# A Minibinder on a DUF4145 Domain

The surface covered by this binder belongs to a DUF4145 domain-containing protein from Mycobacterium palustre. It combines a helical face, bearing charged side chains and a phenylalanine, with a loop that presents an isoleucine and two tyrosines. The binder is a helical protein of 64 residues.

Target sequence: MGLRDELSKHEDFEAQREAERIENVRKVEELIAEFVQLAKERGIPPTDSYNGFTGWIVEPKELDRLGISVHGDTKAHDYTGWSPISAAEILDKIYYVHTLERALTWRLSRS

Starting binder: SLASLLALLLELPGLSPSEKYYLFKQQYREEFGEEASNEEIEKAFDQVFDQAEAEEEAEREAAQ

Predicted complex (target, then binder):
Amino acid sequence: MGLRDELSKHEDFEAQREAERIENVRKVEELIAEFVQLAKERGIPPTDSYNGFTGWIVEPKELDRLGISVHGDTKAHDYTGWSPISAAEILDKIYYVHTLERALTWRLSRS
Amino acid sequence: SLASLLALLLELPGLSPSEKYYLFKQQYREEFGEEASNEEIEKAFDQVFDQAEAEEEAEREAAQ
């Protein structure tokens, strides 16, 4: 068991971790698109925010508020108001993808 | 225990939620097998996390 073998194991671990991250970003993107489609199909009215945001507000456990526009754009609330947030940034702020899915499901069922 | 690990992870500064979960997943597979499914680990995480929140709330009430 030598240095070459340990380096190879480390590189495989990092590659697997990166591949998992890429797939999870894609899953977040899919969930957001499906949410918008389902919200429209169910006739769940979007709301306007103070900054002219037209969409739905969702509260995942790990995020204060996540805004999803009628066009699928995502925004997060912070101290200065609403700012754009990418799927990758959303993934970094939640523990795992299914926690977002549960929050989206809850939002769809409350209307 | 997994509950003690999660409590420690939640107190660590500089780790994102996803990094904390990744470390929890690593430890879970070390203890219960590398073949543990993501679904199994997510359920375990939720149970431990919800229990930790319930214990924290009970401690807050007892302190009043």

All structures and outcomes here are computed rather than measured, and real binding may differ.

Initially, the binder's second helix spans the target's Phe13, Arg17 and Glu20 and the loop from Lys93 to Tyr96. Its third helix meets the same loop and forms salt bridges with target Lys61 and Arg102. Each candidate carries substitutions in the binder and is compared with the parent sequence, the best design up to that point.

## S18W and F49L

The S18W/F49L candidate's predicted grip on the target is far tighter than before. Binder Ser18 offers only a backbone hydrogen bond to target Ile94. Tryptophan keeps it and lays its broad ring against target Arg17, Glu20, Arg21 and Leu91, plausibly burying their nonpolar portions. Binder Leu49 retains the phenylalanine's contact with target Tyr95 but leaves Lys61. The two substitutions share the credit, and both enter the parent sequence.

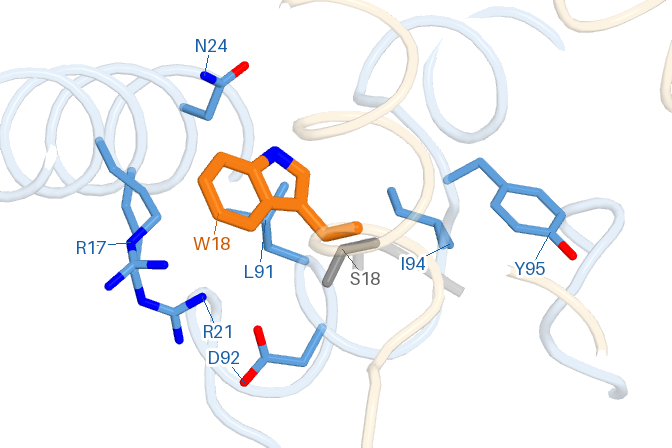
S18W beside target Arg17, Arg21, Leu91 and Ile94, with the old side chain gray, the new one orange and target residues blue. Here and below, any dashes link polar atoms that lie close in one sampled model; the text counts only contacts that most of the models share.

## W18F and Y22F

With W18F and Y22F, predicted recognition of the target is much poorer than in the parent sequence. Binder Phe18 loses the contact with target Arg17 and the backbone bond to Ile94. Binder Phe22 still packs well but, lacking a hydroxyl, gives up the hydrogen bond to target Arg17's backbone. Aromatic character alone appears insufficient for this pair.

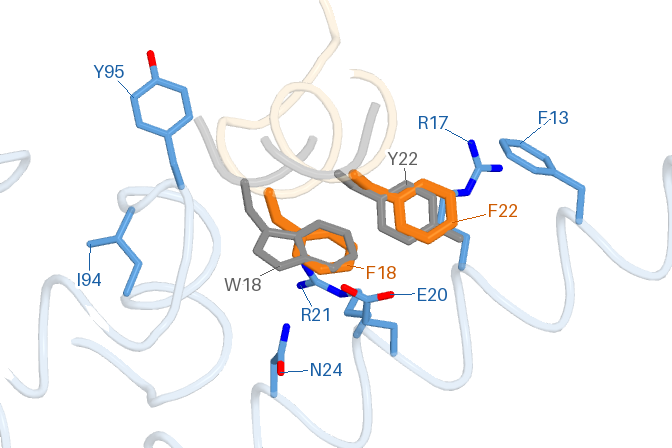
W18F and Y22F near target Phe13, Arg17, Glu20 and Ile94.

## P13S and W18R

When P13S and W18R are introduced, modelled binding declines sharply. Binder position 13 makes no steady contact as either proline or serine. Binder Arg18 gains a salt bridge to target Asp92, but no longer packs against Glu20 or Arg21 and brings positive charge close to Arg17. Repulsion and lost packing may outweigh the new ion pair.

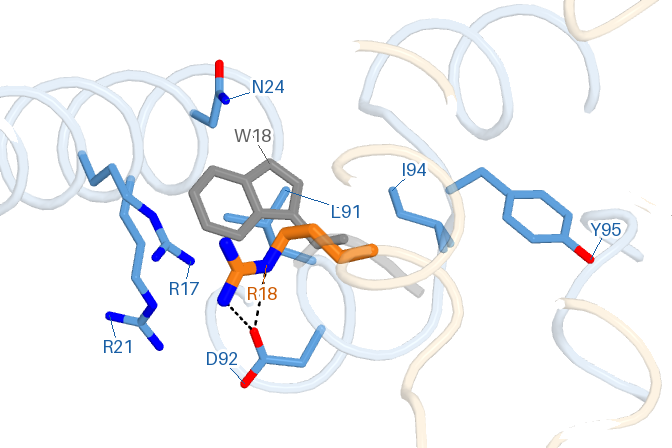
W18R among target Arg17, Arg21, Leu91 and Asp92.

## Y22K

Given Y22K, predicted binding drops steeply, and the binder has no reliable placement. Binder Tyr22 rests against target Phe13, Arg17 and Glu20. A flexible, charged lysine is probably a poor replacement for that flat ring.

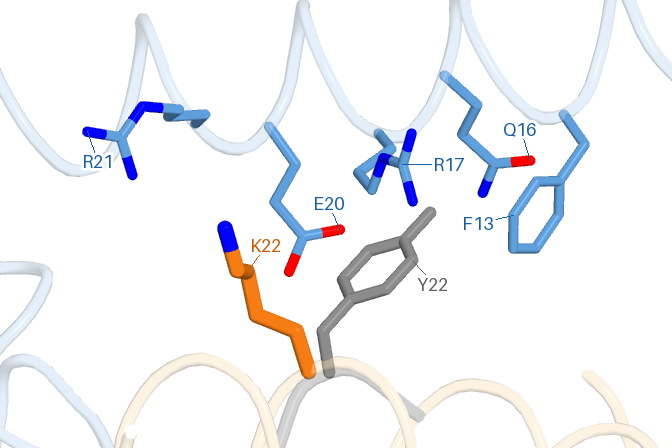
Y22K laid onto the earlier design's pose, near target Phe13, Arg17 and Glu20.

## K25E and F45W

The computed interface with K25E and F45W is likely much worse than the parent's, and its geometry is uncertain. Binder Lys25 normally pairs with target Glu20, so glutamate would turn attraction into repulsion. Tryptophan may also crowd the space where binder Phe45 meets target Tyr95 and Tyr96.

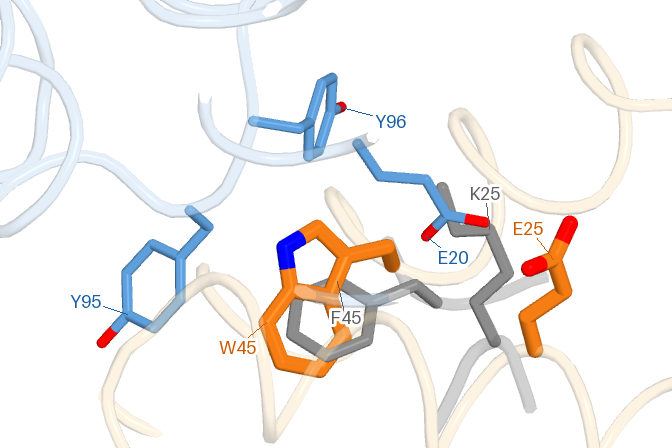
K25E and F45W with target Glu20, Tyr95 and Tyr96.

## Y21F and Y22N

Together, Y21F and Y22N are expected to weaken binding greatly, and no dependable complex emerges. One removes the hydroxyl from binder Tyr21, which lies against target Tyr95 and Tyr96. The other removes the whole ring facing target Phe13, the larger chemical change, though their effects cannot be separated.

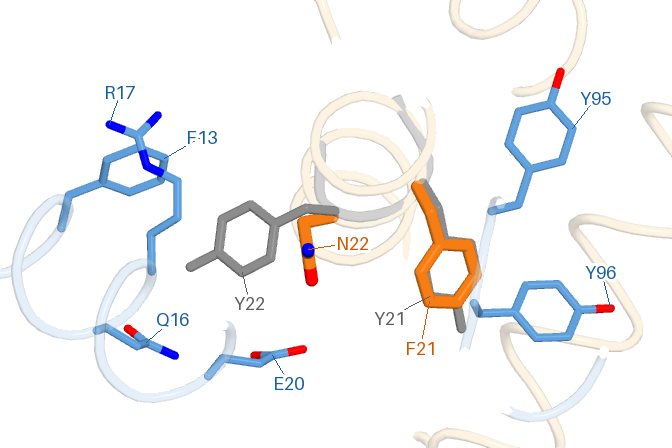
Y21F and Y22N laid onto the earlier design's pose, near target Phe13, Arg17, Tyr95 and Tyr96.

## L23T and F45L

The L23T/F45L candidate has a looser predicted grip. Binder position 23 only grazes target Phe13 with either residue, and binder Leu45 still reaches Tyr95 and Tyr96. However, binder Glu42 loses its hydrogen bond to target His98, and binder Asp46 loses its Tyr96 packing and Arg102 salt bridge. The smaller side chains may seat the third helix differently.

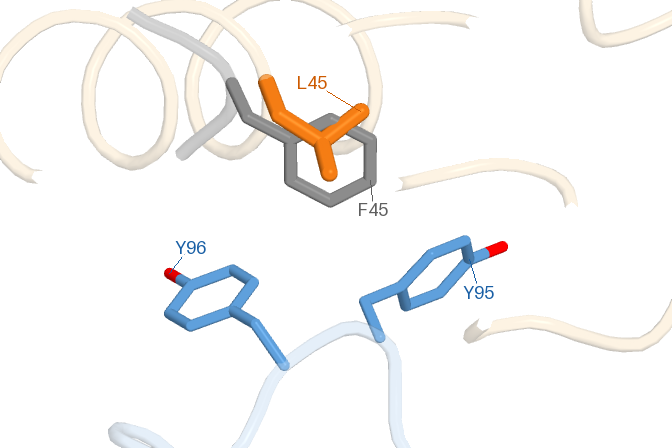
F45L against target Tyr95 and Tyr96.

## Y21D and L49N

With Y21D and L49N, modelled recognition is far poorer, with no well-defined binding position. Binder Tyr21 and Leu49 both cover target Tyr95. Small polar replacements would offer its ring less nonpolar surface and be costly to bury.

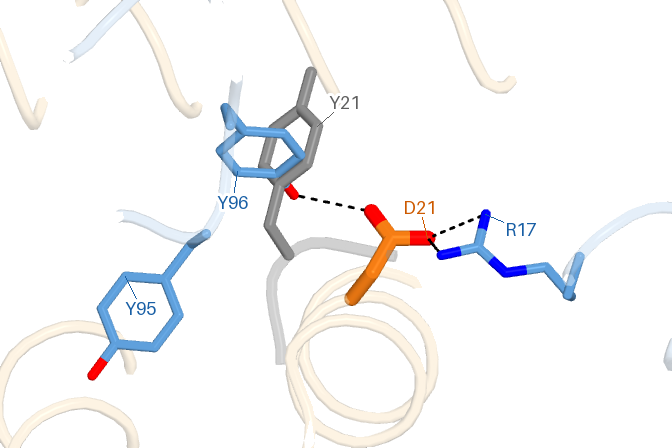
Y21D near target Arg17, Tyr95 and Tyr96.

## Q26E

When Q26E is introduced, predicted binding holds about steady. Glutamine and glutamate are similar in shape, and both only brush target Phe13. The parent sequence remains unchanged, still carrying S18W and F49L.

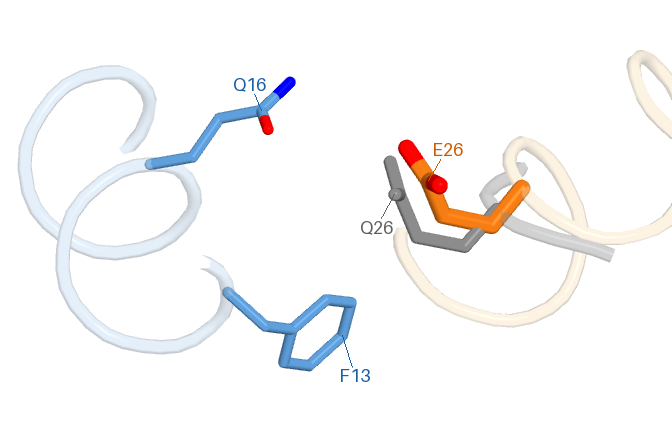
Q26E beside target Phe13 and Gln16.

## W18N

Given W18N, computed binding drops. Binder Asn18 keeps the contacts with target Leu91 and Ile94 and adds a hydrogen bond to Tyr95's backbone, but no longer covers Arg17, Glu20 or Arg21. New salt bridges elsewhere do not compensate. This single substitution suggests that tryptophan's broad packing matters in its own right.

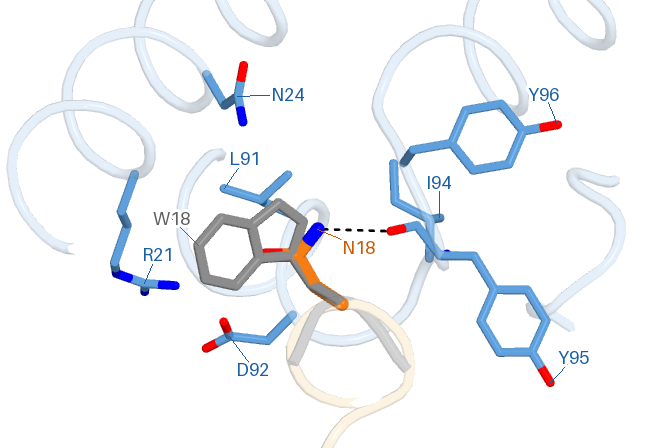
W18N near target Arg21, Leu91, Ile94 and Tyr95.

## D46L

The modelled interface with D46L is likely far worse than the parent's. Binder Asp46 hydrogen-bonds to target Tyr96 and forms a salt bridge with Arg102. Leucine can do neither and hardly reaches them, so this site appears to favor a polar partner.

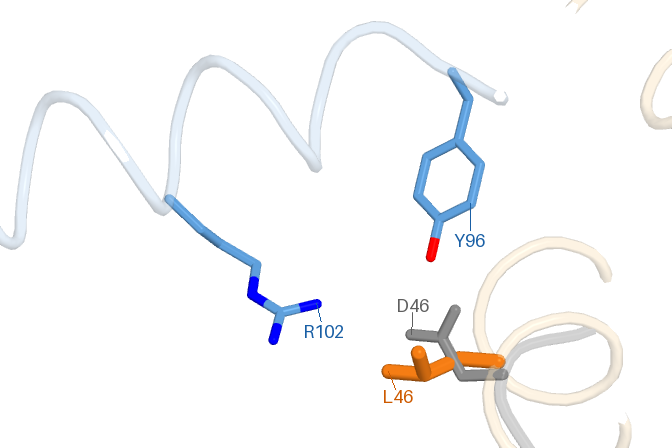
D46L facing target Tyr96 and Arg102.

## L23W

The predicted effect of L23W is to weaken binding considerably. Tryptophan makes no more of target Phe13 than leucine does. Elsewhere, binder Tyr21 leaves target Tyr95, and the salt bridges to target Arg102 and Lys61 disappear. The local contacts do not explain this, although added bulk may shift the binder's helices.

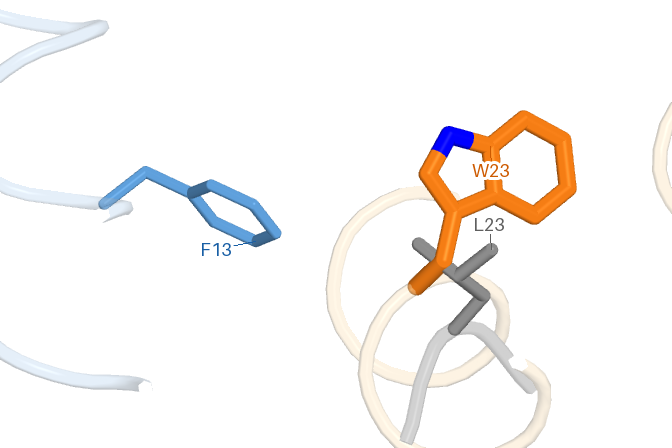
L23W near target Phe13.

## P17Y and K25L

The P17Y/K25L candidate's expected grip is much looser, and its placement is unresolved. Binder Pro17 fits against target Lys93, Ile94 and Tyr95, where tyrosine may be too large. Leucine at binder position 25 also removes the charge that pairs with target Glu20.

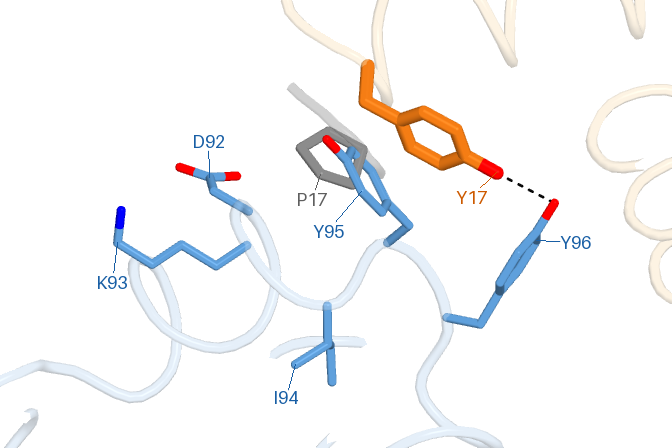
P17Y beside the target loop from Asp92 to Tyr96.

## W18V and K20M

With W18V and K20M, predicted recognition is much poorer, and no trustworthy arrangement is found. Valine is probably too short to span the target helix as binder Trp18 does. Methionine removes the charge of binder Lys20, which packs against target Tyr95, and may add to the loss.

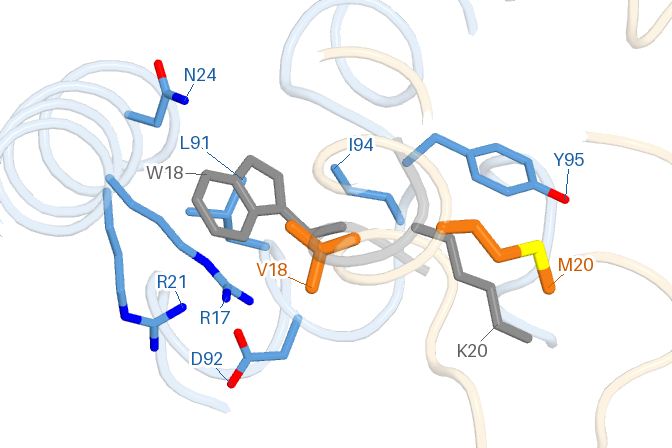
W18V near target Arg17, Arg21, Leu91 and Ile94.

## Q26E and D50A

When Q26E and D50A are introduced together, modelled binding improves. Binder Glu26 now packs against target Phe13, while binder Ala50 gives up the salt bridge to target Lys61 and makes no lasting contact. Since Q26E alone is neutral, the gain seems to need D50A, by itself or in combination. The contacts do not fully explain it, but exposed salt bridges often contribute little, and alanine suits helices. Both substitutions join the parent sequence.

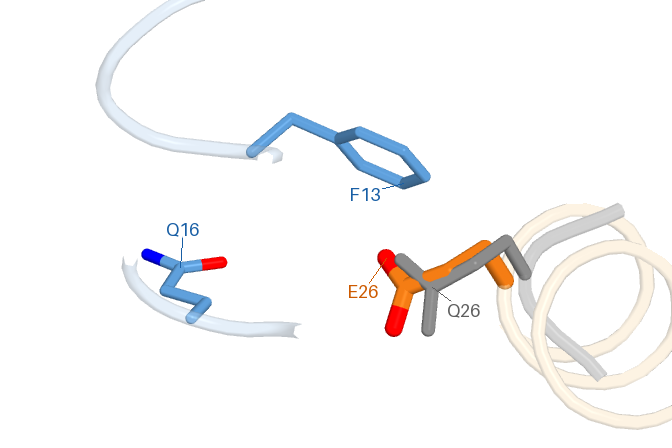
Q26E with target Phe13 and Gln16.

## P17L

Given P17L, predicted binding rises. Binder Leu17 retains proline's contacts with target Lys93, Ile94 and Tyr95 and extends to Glu62. It also forms a backbone hydrogen bond with target Asp92, plausibly through the amide hydrogen that proline lacks. Neighboring binder Ser16 gains a hydrogen bond to Asp92 as well. P17L is carried forward.

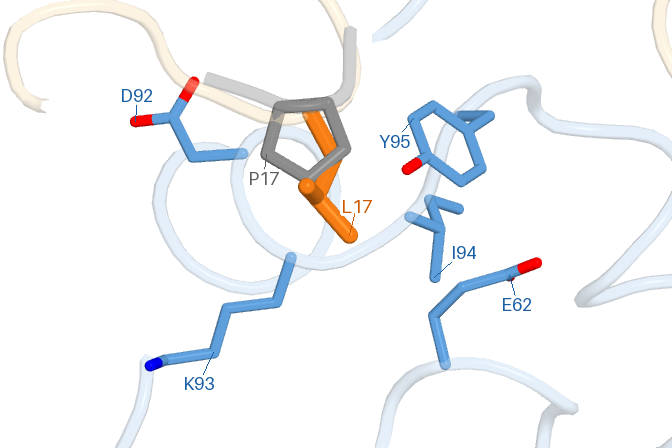
P17L against target Glu62, Asp92, Lys93, Ile94 and Tyr95.

## L17Y and E42Q

The computed interface with L17Y and E42Q is likely far worse, and the binder's position is uncertain. Tyrosine may again overfill the space against the target loop, though it is never tested alone at position 17. Glutamine removes the charge of binder Glu42, which touches target Tyr96 and hydrogen-bonds to His98.

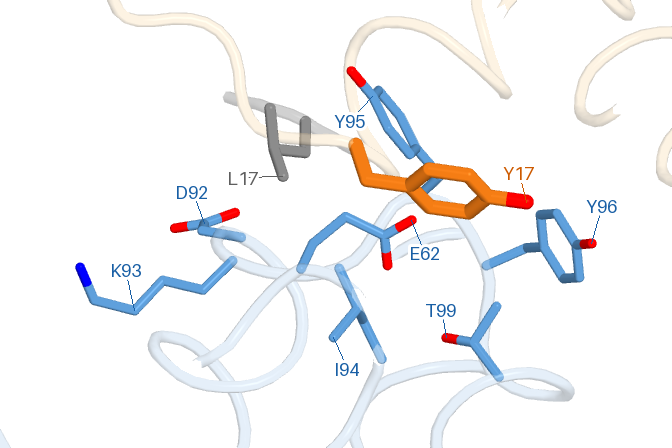
L17Y laid onto the earlier design's pose, near target Glu62 and the loop from Asp92 to Tyr96.

## L10I and Y22H

L10I and Y22H are predicted to weaken binding severely, leaving no convincing complex. Isoleucine changes the branching where binder Leu10 meets target Tyr95. Histidine presents a smaller, more polar ring than binder Tyr22 to target Phe13, Arg17 and Glu20. Either could disturb the fit.

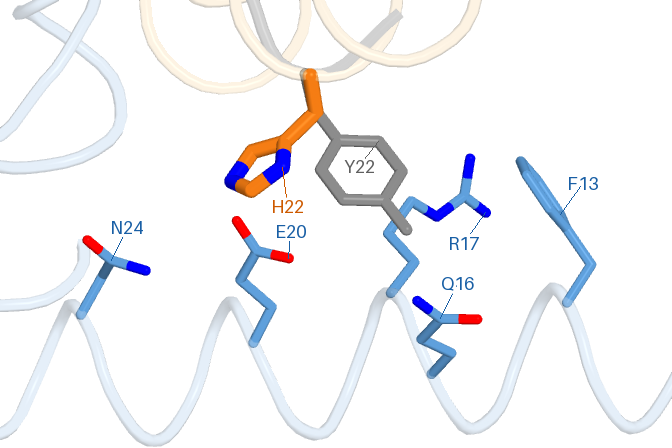
Y22H laid onto the earlier design's pose, near target Phe13, Arg17 and Glu20.

## Y21Q and F45R

The Y21Q/F45R candidate's predicted grip is far looser, with no settled orientation. Binder Tyr21 and Phe45 both press against target Tyr95. Replacing their rings with flexible polar and charged chains probably dismantles this nonpolar cluster.

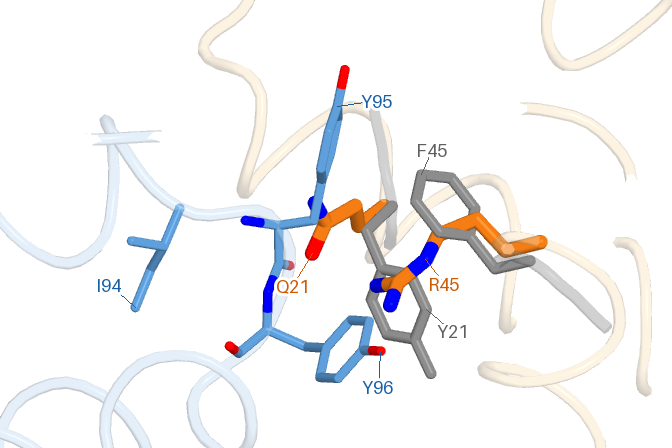
Y21Q and F45R laid onto the earlier design's pose, near target Ile94, Tyr95 and Tyr96.

## The resulting design

The best design carries P17L, S18W, Q26E, F49L and D50A. It is predicted to bind far better than the starting sequence, with a confidently modelled interface.

Final binder: SLASLLALLLELPGLSLWEKYYLFKEQYREEFGEEASNEEIEKAFDQVLAQAEAEEEAEREAAQ

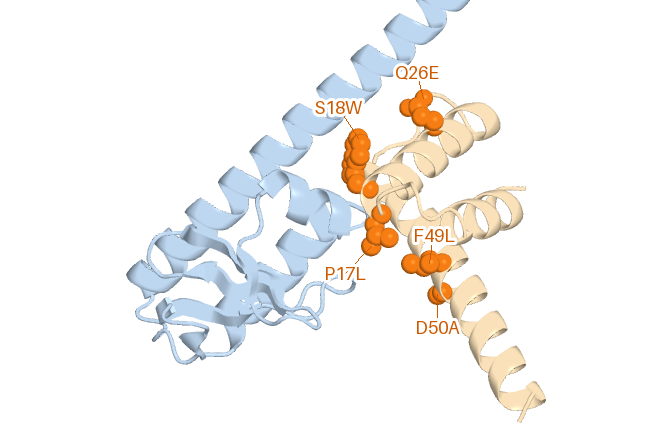
The whole final complex, with the target pale blue, the binder pale orange and side chains that differ from the start as orange spheres.

## What the target asks of a binder

The predictions favor a nonpolar enclosure for target Tyr95, built from binder Leu10, Leu17, Tyr21, Phe45 and Leu49, with backbone hydrogen bonds from positions 17 and 18 to target Asp92 and Ile94. Against the target helix, they favor broad rings: tryptophan at 18, covering Arg17, Glu20 and Arg21, and tyrosine at 22, beside Phe13.

Among polar contacts, the clearest preference is for binder Asp46, which hydrogen-bonds to target Tyr96. Binder Lys25 and Glu42, facing target Glu20 and His98, also look worth keeping, although they change only in paired substitutions. The salt bridge to target Lys61 appears dispensable.

The predictions discourage smaller or charged replacements at binder positions 18 and 22, polar side chains in the cluster around target Tyr95, leucine at 46, tryptophan at 23 and, less certainly, tyrosine at 17.